# Swaps in an antibody Fv modelled against a DUF3168 domain-containing protein

The target was a DUF3168 domain-containing protein from Microbacteriaceae: MAEVIIAPDAEGRAVAYLKARFTALGDSAKVGTKFPATGSSRFVRVVRAGGVSELAYDHPRLVFICSGSSSVTAERLCSLTRALVLAWARLSDDVTRVQDAGDMAYVPDPDSGQDRYQFAVQVDMKMSAI

The starting Fv, numbered sequentially along each chain: VH: EVKLVESGGGLGQPGGSLRLSCATSGFTFKESAMNWARQPPGKALEWLGFISDEDDDGTTEYSASVKGRFTISRDNSQGILYLQMNTLRAEDSATYYCARLGEDPNNYWGQGTSVTVSS VL: DVLMTQTPLSLPVSLGDQASISCRFSQSLSPLEEFLYPEWYLQKSGQSPKLLIYKNSNRYSGVPDRFSGSGSGTDFTLKISRVEAEDLGVYYCFQRFLAPPTFGGGTKLEIK

Predicted structure:
Amino acid sequence: MAEVIIAPDAEGRAVAYLKARFTALGDSAKVGTKFPATGSSRFVRVVRAGGVSELAYDHPRLVFICSGSSSVTAERLCSLTRALVLAWARLSDDVTRVQDAGDMAYVPDPDSGQDRYQFAVQVDMKMSAI
Amino acid sequence: EVKLVESGGGLGQPGGSLRLSCATSGFTFKESAMNWARQPPGKALEWLGFISDEDDDGTTEYSASVKGRFTISRDNSQGILYLQMNTLRAEDSATYYCARLGEDPNNYWGQGTSVTVSS
Amino acid sequence: DVLMTQTPLSLPVSLGDQASISCRFSQSLSPLEEFLYPEWYLQKSGQSPKLLIYKNSNRYSGVPDRFSGSGSGTDFTLKISRVEAEDLGVYYCFQRFLAPPTFGGGTKLEIK
């Protein structure tokens, strides 16, 4: 019977990584794949926005959307998150390489007006067998 | 008033086990990440590991010196932090501290509990 | 992995002297190094550590303004403008931006 190869859970790995880094820092920011229904002020949403899969490796493009109670607070969380994500390959075996794939941008929530900043990276990670 | 009180230290044997406890009060324990550190006699402080708050599913991280041998756990209902120390070595002899390593005003350390592992 | 080197290991002073303690990372993490900020702790004899400085230059509540932190990149400094008797003990720098969190080797501030 042949093994089935699937793309790794890139969003889940990013969330777990950032939770561990924020815990290390004593930072109260929360991380997930969906913004909570109640407006949490400091939250990082991870979104897979494409990428290319190969037989041995996955190359997801990940977007990190960082919220805050003000544009200053959101920008500061975004800057910290970006620094942590760019260090990901040095600090973890989850990924082999992380490349910057977009400048930080102000992207307020169109419905609520919540201040948000985002950035994107290109990530290289090994494919998983099931 | 915030209090952190370590207990469970004492004499251990190489290859044996000890379990340390840190009783906490005066803050919302379940919402706080918690840390263990140690200090061998006359030596520098060494960070050992953390455990996240309950919203982050109790994520743990360990220093290389104890990974695979030590396990951090927590009882959020009683406000108690634990360190399970397995496969003890002589170099594990130290004063062990529990700590909440937050920013102002959330940086608190216990008084420490002493562990001696016979050589 | 990144090492922190703390100097000097021992710093004898007279009361009223200015004291300066250094913490250096073993390698540059440019362009990310601007996010590396050690914290500074004081451990007095027989006591647990107490936080003095966080985020490079912020004093923890109750820390006198004679304590100041500064630095950037790989080199960071704790200064005490006029040493008092209650300042004696061992100072540690601590970083937790890079995994794993680590303490420096310590600097003992002591009377000449």

All structures and binding effects here were model predictions, and experiments might show otherwise.

## Round 1: heavy-chain F50G/D56L, light-chain F35E/P101A

Heavy-chain Phe50 had rested on target Ala20, Thr23 and Ala24, while Asp56 touched target Lys19 and paired with Lys30. Light-chain Phe35 had met target Ser79 and Ala83, and Pro101 grazed target Ala24. Once these swaps were introduced, the predicted interaction weakened sharply, so the starting design stayed. No reliable binding arrangement emerged, but removing two aromatic contacts was plausibly costly.

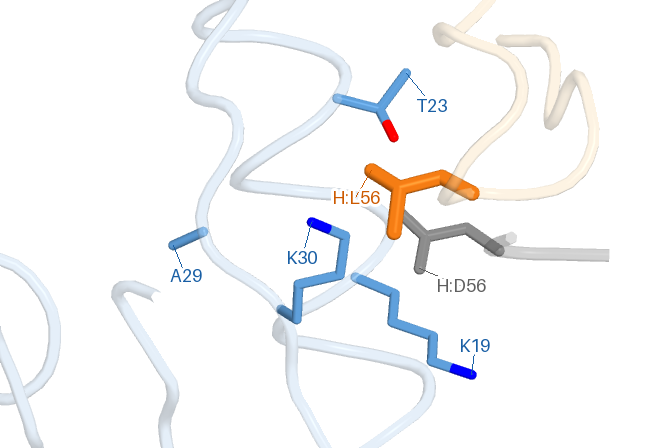
Heavy-chain D56L, with the old side chain gray, the new one orange, and target residues including Lys19 and Lys30 blue. The close-ups each come from a single predicted structure, whose polar contacts are dashed; a bond that most other predictions lack is treated as absent in the text.

## Round 2: heavy-chain D53N, light-chain F97Y

Heavy-chain Asp53 had formed a salt bridge with target Lys30, and light-chain Phe97 lay against target Leu25, Leu80 and Leu84. With both swaps, the Fv was expected to bind far less tightly. Its placement was uncertain, leaving the lost charge and a hydroxyl among leucines as possible causes.

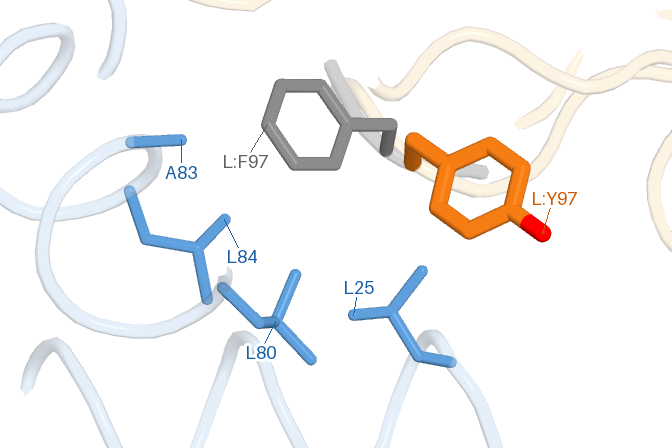
Light-chain F97Y beside target Leu25, Leu80 and Leu84.

## Round 3: heavy-chain F50R, light-chain F97L

Heavy-chain Phe50 had covered the target helix around Ala20, and light-chain Phe97 the target's leucine cluster. Carrying these swaps, the modelled complex appeared much less stable than the best design so far. Heavy-chain Arg50 sat near target Arg21, suggesting charge repulsion, while light-chain Leu97 reached only target Leu25.

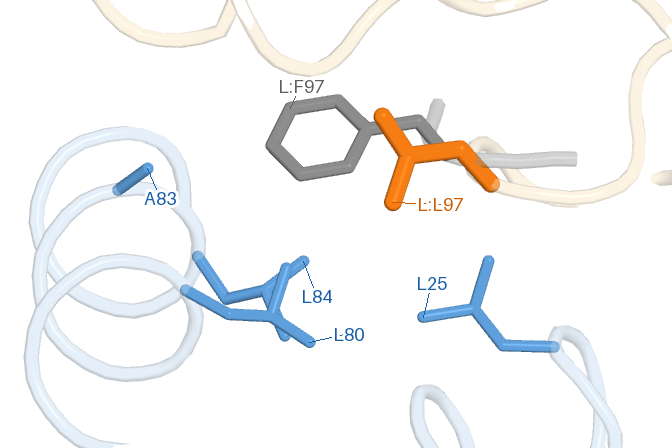
Light-chain F97L with target Leu25, Leu80 and Leu84.

## Round 4: heavy-chain D56L/D104E, light-chain R96S/F97V

Heavy-chain Asp56 had paired with target Lys30, whereas heavy-chain Asp104 had no lasting contact. Light-chain Arg96, beside the leucine-facing Phe97, had hydrogen-bonded to the backbone of target Ala24 and Leu25. When these swaps were modelled, the complex was greatly destabilized. The geometry was unresolved, though serine was probably too short to preserve arginine's bonds.

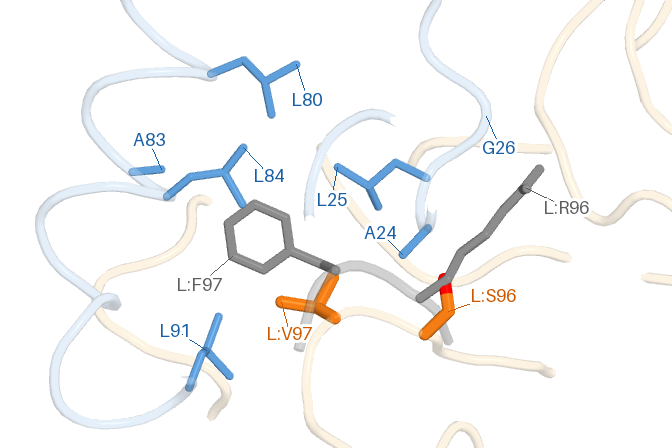
Light-chain R96S/F97V near target Ala24, Leu25, Leu80 and Leu84.

## Round 5: heavy-chain A33N/F50I, light-chain L29Y/L98V

Heavy-chain Ala33 had brushed target Thr23, on the surface covered by heavy-chain Phe50. Light-chain Leu29 had leaned on target Arg90, and Leu98 grazed target Leu91. Per the model, these swaps probably lowered affinity severely. Without a dependable structure, the cause remained open.

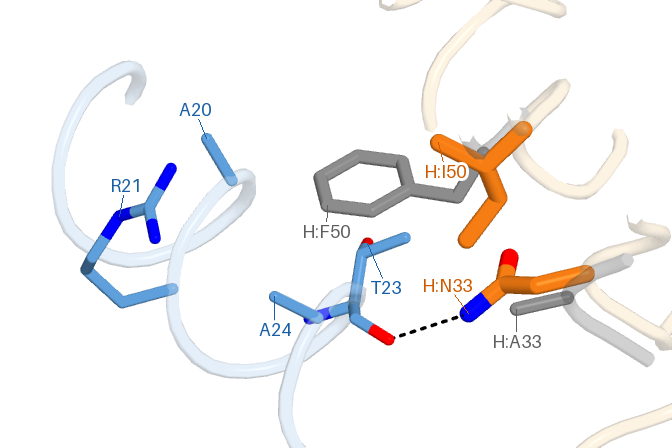
Heavy-chain A33N/F50I facing target Ala20, Thr23 and Ala24.

## Round 6: light-chain R96F/F97Y

Light-chain Arg96 and Phe97 had held the target's backbone and leucine cluster around Leu25. Once both were replaced, the predicted interaction weakened greatly. No trustworthy pose resulted, but a phenylalanine side chain cannot donate arginine's hydrogen bonds, which may have contributed.

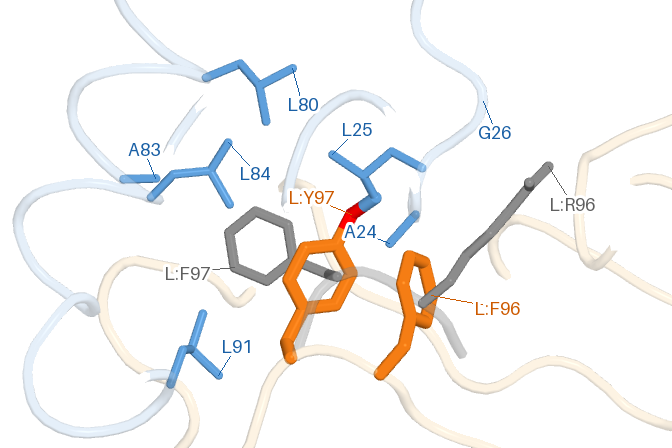
Light-chain R96F/F97Y with target Ala24, Leu25, Leu80 and Leu84.

## Round 7: heavy-chain S52N/D56W, light-chain F97I/P101Y

Heavy-chain Ser52 had touched target Thr23, and Asp56 target Lys19 and Lys30. Light-chain Phe97 had met the target's leucines, while Pro101 skimmed target Ala24. With these swaps, much looser binding was expected. The contacts were uncertain, although two bulky new rings might have crowded the interface.

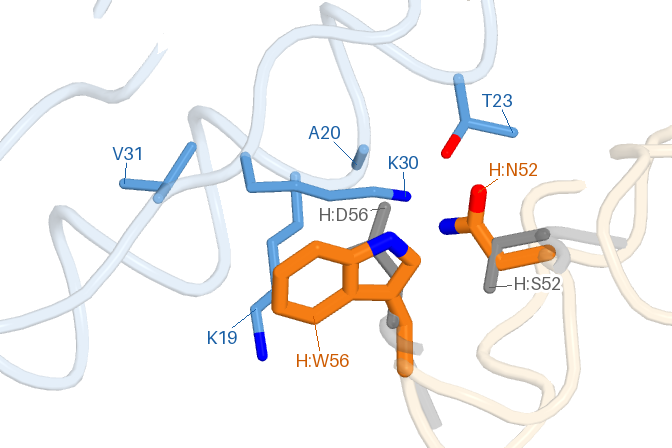
Heavy-chain S52N/D56W laid onto the earlier design's pose, near target Lys19, Thr23 and Lys30.

## Round 8: heavy-chain S52N/L101F

Heavy-chain Ser52 had sat against target Thr23, and Leu101 just reached target Gly26. Carrying both swaps, the computed complex appeared far less stable than the best design so far. Both side chains grew, so crowding was conceivable, but the Fv could not be placed reliably.

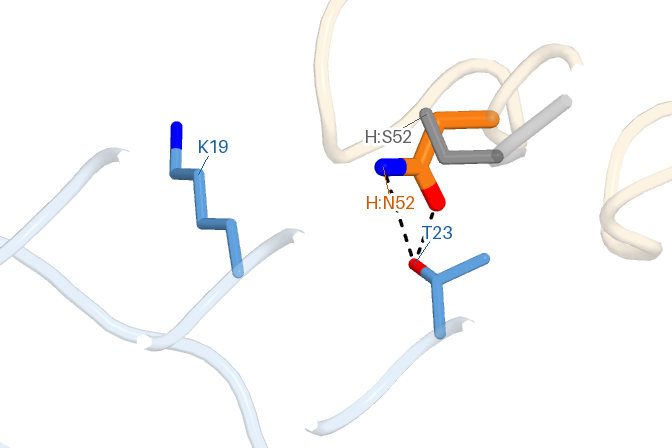
Heavy-chain S52N beside target Lys19 and Thr23.

## Round 9: heavy-chain F50G/D53G/L101S, light-chain R96P

Heavy-chain Phe50 had covered the target helix, Asp53 paired with target Lys30, and Leu101 grazed target Gly26. Light-chain Arg96 had bonded to the target backbone. When the swaps were modelled, the complex was strongly destabilized. The Fv shifted, neither glycine held a contact, and light-chain Pro96 touched target Leu25 without hydrogen bonding. Several anchors had probably gone at once.

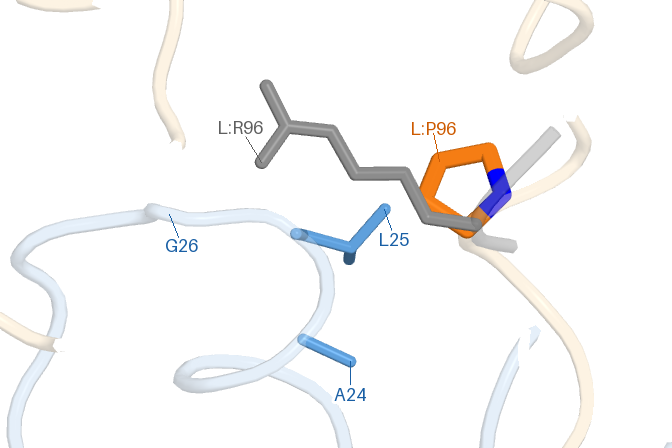
Light-chain R96P with target Ala24, Leu25 and Gly26.

## Round 10: heavy-chain F50A, light-chain F97M

Heavy-chain Phe50 had spanned target Ala20, Thr23 and Ala24, and light-chain Phe97 the target's leucines. Per the model, replacing them probably cut affinity steeply, and the starting design remained in place. Heavy-chain Ala50 only brushed target Thr23, and light-chain Met97 missed target Leu84, suggesting poorer nonpolar coverage.

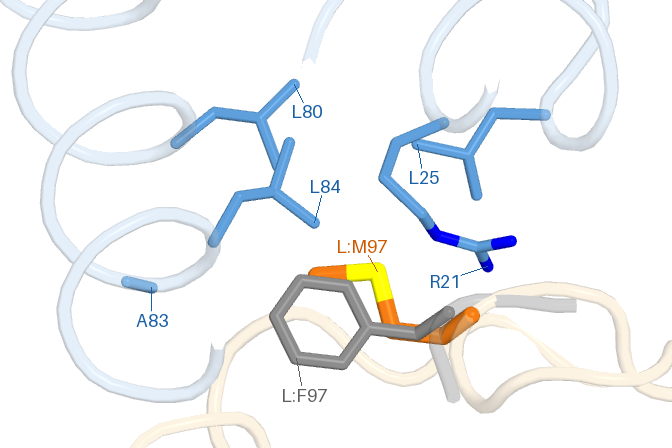
Light-chain F97M near target Leu25, Leu80 and Leu84.

## Round 11: light-chain L29F/P31E

In CDR-L1, light-chain Leu29 had leaned on target Arg90, while light-chain Pro31 made no lasting contact. Once L29F/P31E was introduced, the predicted interaction strengthened, and both swaps were carried forward.

Light-chain Phe29 still lay against target Arg90. Light-chain Glu31 now touched target Leu86 and formed a salt bridge with that arginine. Glutamate offers both methylene groups for packing and a negative tip, which likely suited this helix, though neither swap was tested alone.

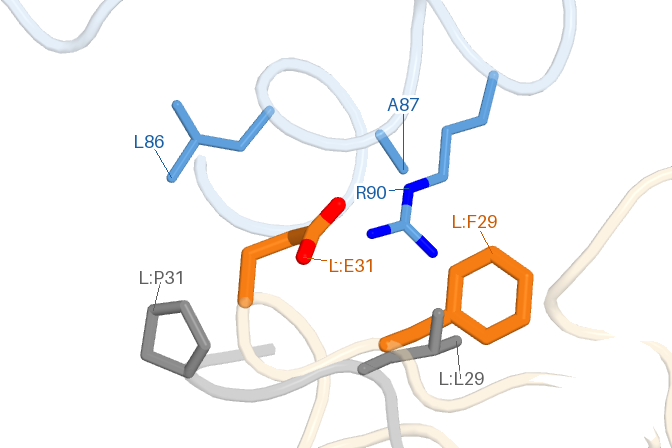
Light-chain L29F/P31E beside target Leu86, Ala87 and Arg90.

## Round 12: heavy-chain F50M, light-chain P101V

Heavy-chain Phe50 had covered target Ala20, Thr23 and Ala24, the last also grazed by light-chain Pro101. With these swaps, the Fv was expected to bind less tightly than the best design so far. Both replacements met the same target residues, so the contacts did not explain the decline.

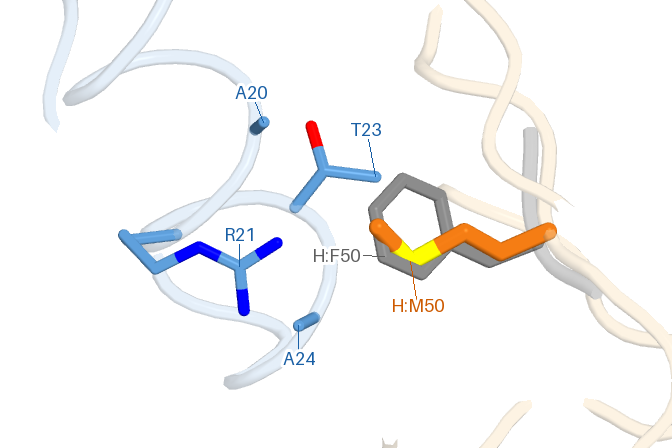
Heavy-chain F50M facing target Ala20, Thr23 and Ala24.

## Round 13: heavy-chain A33S/E54N, light-chain E31N/L98I

Heavy-chain Ala33 had brushed target Thr23, and heavy-chain Glu54 lacked a steady partner. Light-chain Glu31 had engaged target Leu86 and Arg90, and Leu98 target Leu91. Carrying these swaps, the modelled complex appeared much less stable. Light-chain Asn31 disengaged, Ile98 merely grazed target Ala87, and light-chain Ser28 lost its backbone hydrogen bond to target Arg90. A loosened hold on that arginine probably contributed.

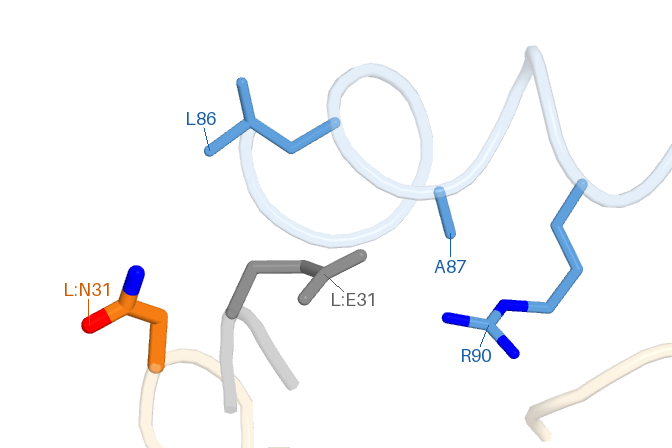
Light-chain E31N with target Leu86, Ala87 and Arg90.

## Round 14: heavy-chain D56V, light-chain S30P/F97I/A99S

In the best design so far, neither heavy-chain Asp56 nor light-chain Ser30 held a steady contact. Light-chain Phe97 met the target's leucines, and Ala99 skimmed target Arg21 and Leu91. When these swaps were modelled, the complex was stabilized, and all four were kept.

Light-chain Ile97 retained target Leu25 and Leu84, gave up Leu80, and made a backbone hydrogen bond to target Arg21. Light-chain Pro30 brushed target Arg90, while Ser99 kept alanine's faint contacts. Nearby, light-chain Gln27 gained a hydrogen bond to target Arg90, and Leu32 reached target Leu84. Proline may have settled CDR-L1 favorably, but no single swap could be credited.

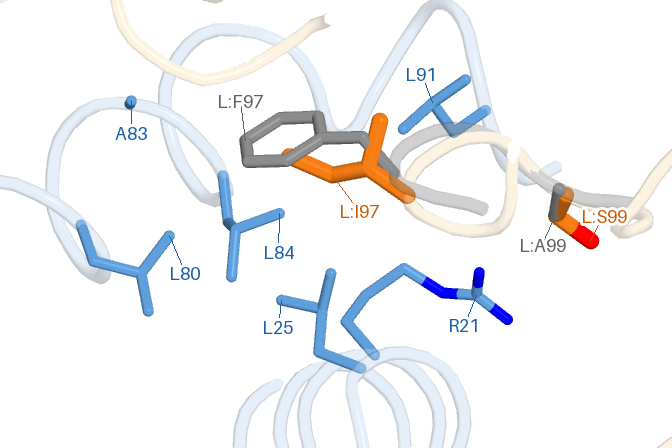
Light-chain F97I/A99S near target Arg21, Leu25, Leu84 and Leu91.

## Round 15: heavy-chain K30S/G102T

Neither heavy-chain Lys30 nor Gly102 had consistently touched the target. Per the model, these swaps probably left affinity about the same, and they were not kept. Heavy-chain Thr102 only skimmed target Leu25 and Gly26, apparently too lightly to matter, and heavy-chain Ser30 stayed clear.

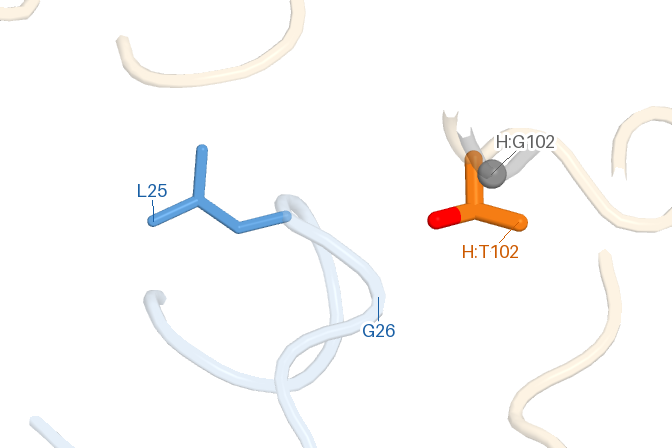
Heavy-chain G102T beside target Leu25 and Gly26.

## Round 16: heavy-chain F50S, light-chain Q27D/S28E/F29D

Heavy-chain Phe50 had covered the helix around target Thr23. Light-chain Gln27 and Ser28 had hydrogen-bonded to target Arg90, and Phe29 lay against target Arg90 and Leu91. Once these swaps were introduced, the predicted interaction weakened sharply.

Light-chain Asp29 formed a salt bridge with target Arg90, but light-chain Glu31 lost its own, and Asp27 and Glu28 found no partners. Heavy-chain Ser50 scarcely reached target Thr23. The added acids seemingly traded one ion pair for another while packing was lost.

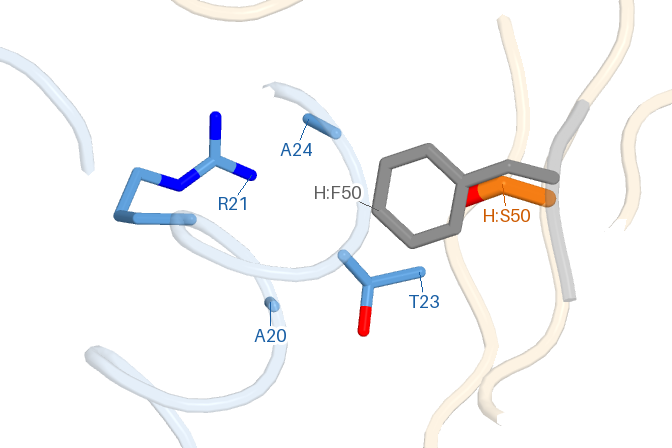
Heavy-chain F50S facing target Ala20, Thr23 and Ala24.

## Round 17: heavy-chain G102T, light-chain F35Y

Heavy-chain Gly102 had no steady contact, while light-chain Phe35 rested on target Ser79, Leu80 and Ala83. With these swaps, the Fv was expected to bind about as tightly, and neither was kept. Heavy-chain Thr102 grazed target Gly26. Light-chain Tyr35 hydrogen-bonded to the backbone of target Leu80 but left Ser79, perhaps an even exchange.

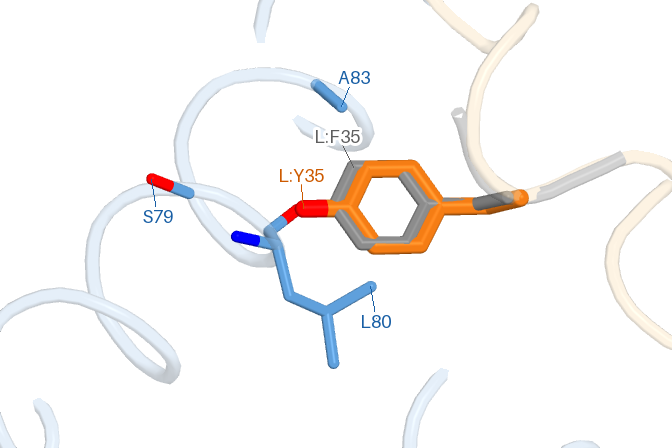
Light-chain F35Y with target Ser79, Leu80 and Ala83.

## The final design

The best predicted design came from round 14 and carried heavy-chain D56V with light-chain L29F/S30P/P31E/F97I/A99S: VH: EVKLVESGGGLGQPGGSLRLSCATSGFTFKESAMNWARQPPGKALEWLGFISDEDVDGTTEYSASVKGRFTISRDNSQGILYLQMNTLRAEDSATYYCARLGEDPNNYWGQGTSVTVSS VL: DVLMTQTPLSLPVSLGDQASISCRFSQSFPELEEFLYPEWYLQKSGQSPKLLIYKNSNRYSGVPDRFSGSGSGTDFTLKISRVEAEDLGVYYCFQRILSPPTFGGGTKLEIK

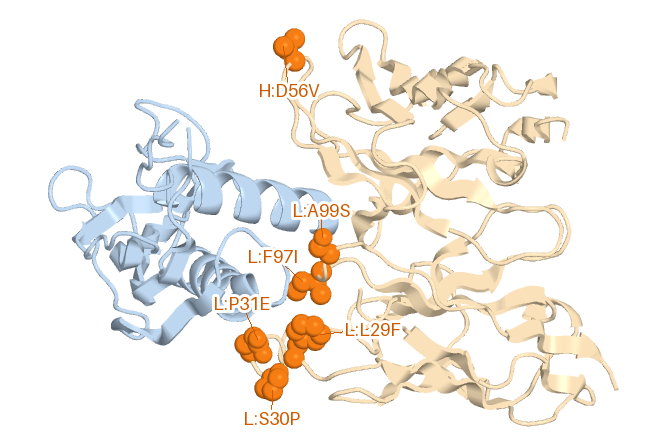
The final complex, with the target pale blue, the Fv pale orange and side chains differing from the start as orange spheres.

## What this target wants from a binder

The predictions favored nonpolar coverage of the target's helices, bordered by acids matched to its basic residues. At target Arg90, they favored light-chain Glu31 for charge pairing, Phe29 for packing, and Gln27 and Ser28 for hydrogen bonds. Heavy-chain Asp53 and Glu54 paired with target Lys30, and heavy-chain Glu61 with target Arg21.

The target's Leu25, Leu80, Ala83 and Leu84 suited hydrophobic side chains at light-chain positions 32, 35 and 97. Position 97 did not require a ring, although isoleucine appeared in both a gain and a large loss. Position 35 seemed to tolerate tyrosine.

The predictions also favored keeping an aromatic Phe50 and a small Ser52 in the heavy chain, and the backbone-binding Arg96 in the light chain. Every variant replacing one of these fared worse, though always alongside other swaps. The modelled results argued against stripping away these contacts, placing positive charge near target Arg21, or crowding acids around target Arg90 at the expense of packing.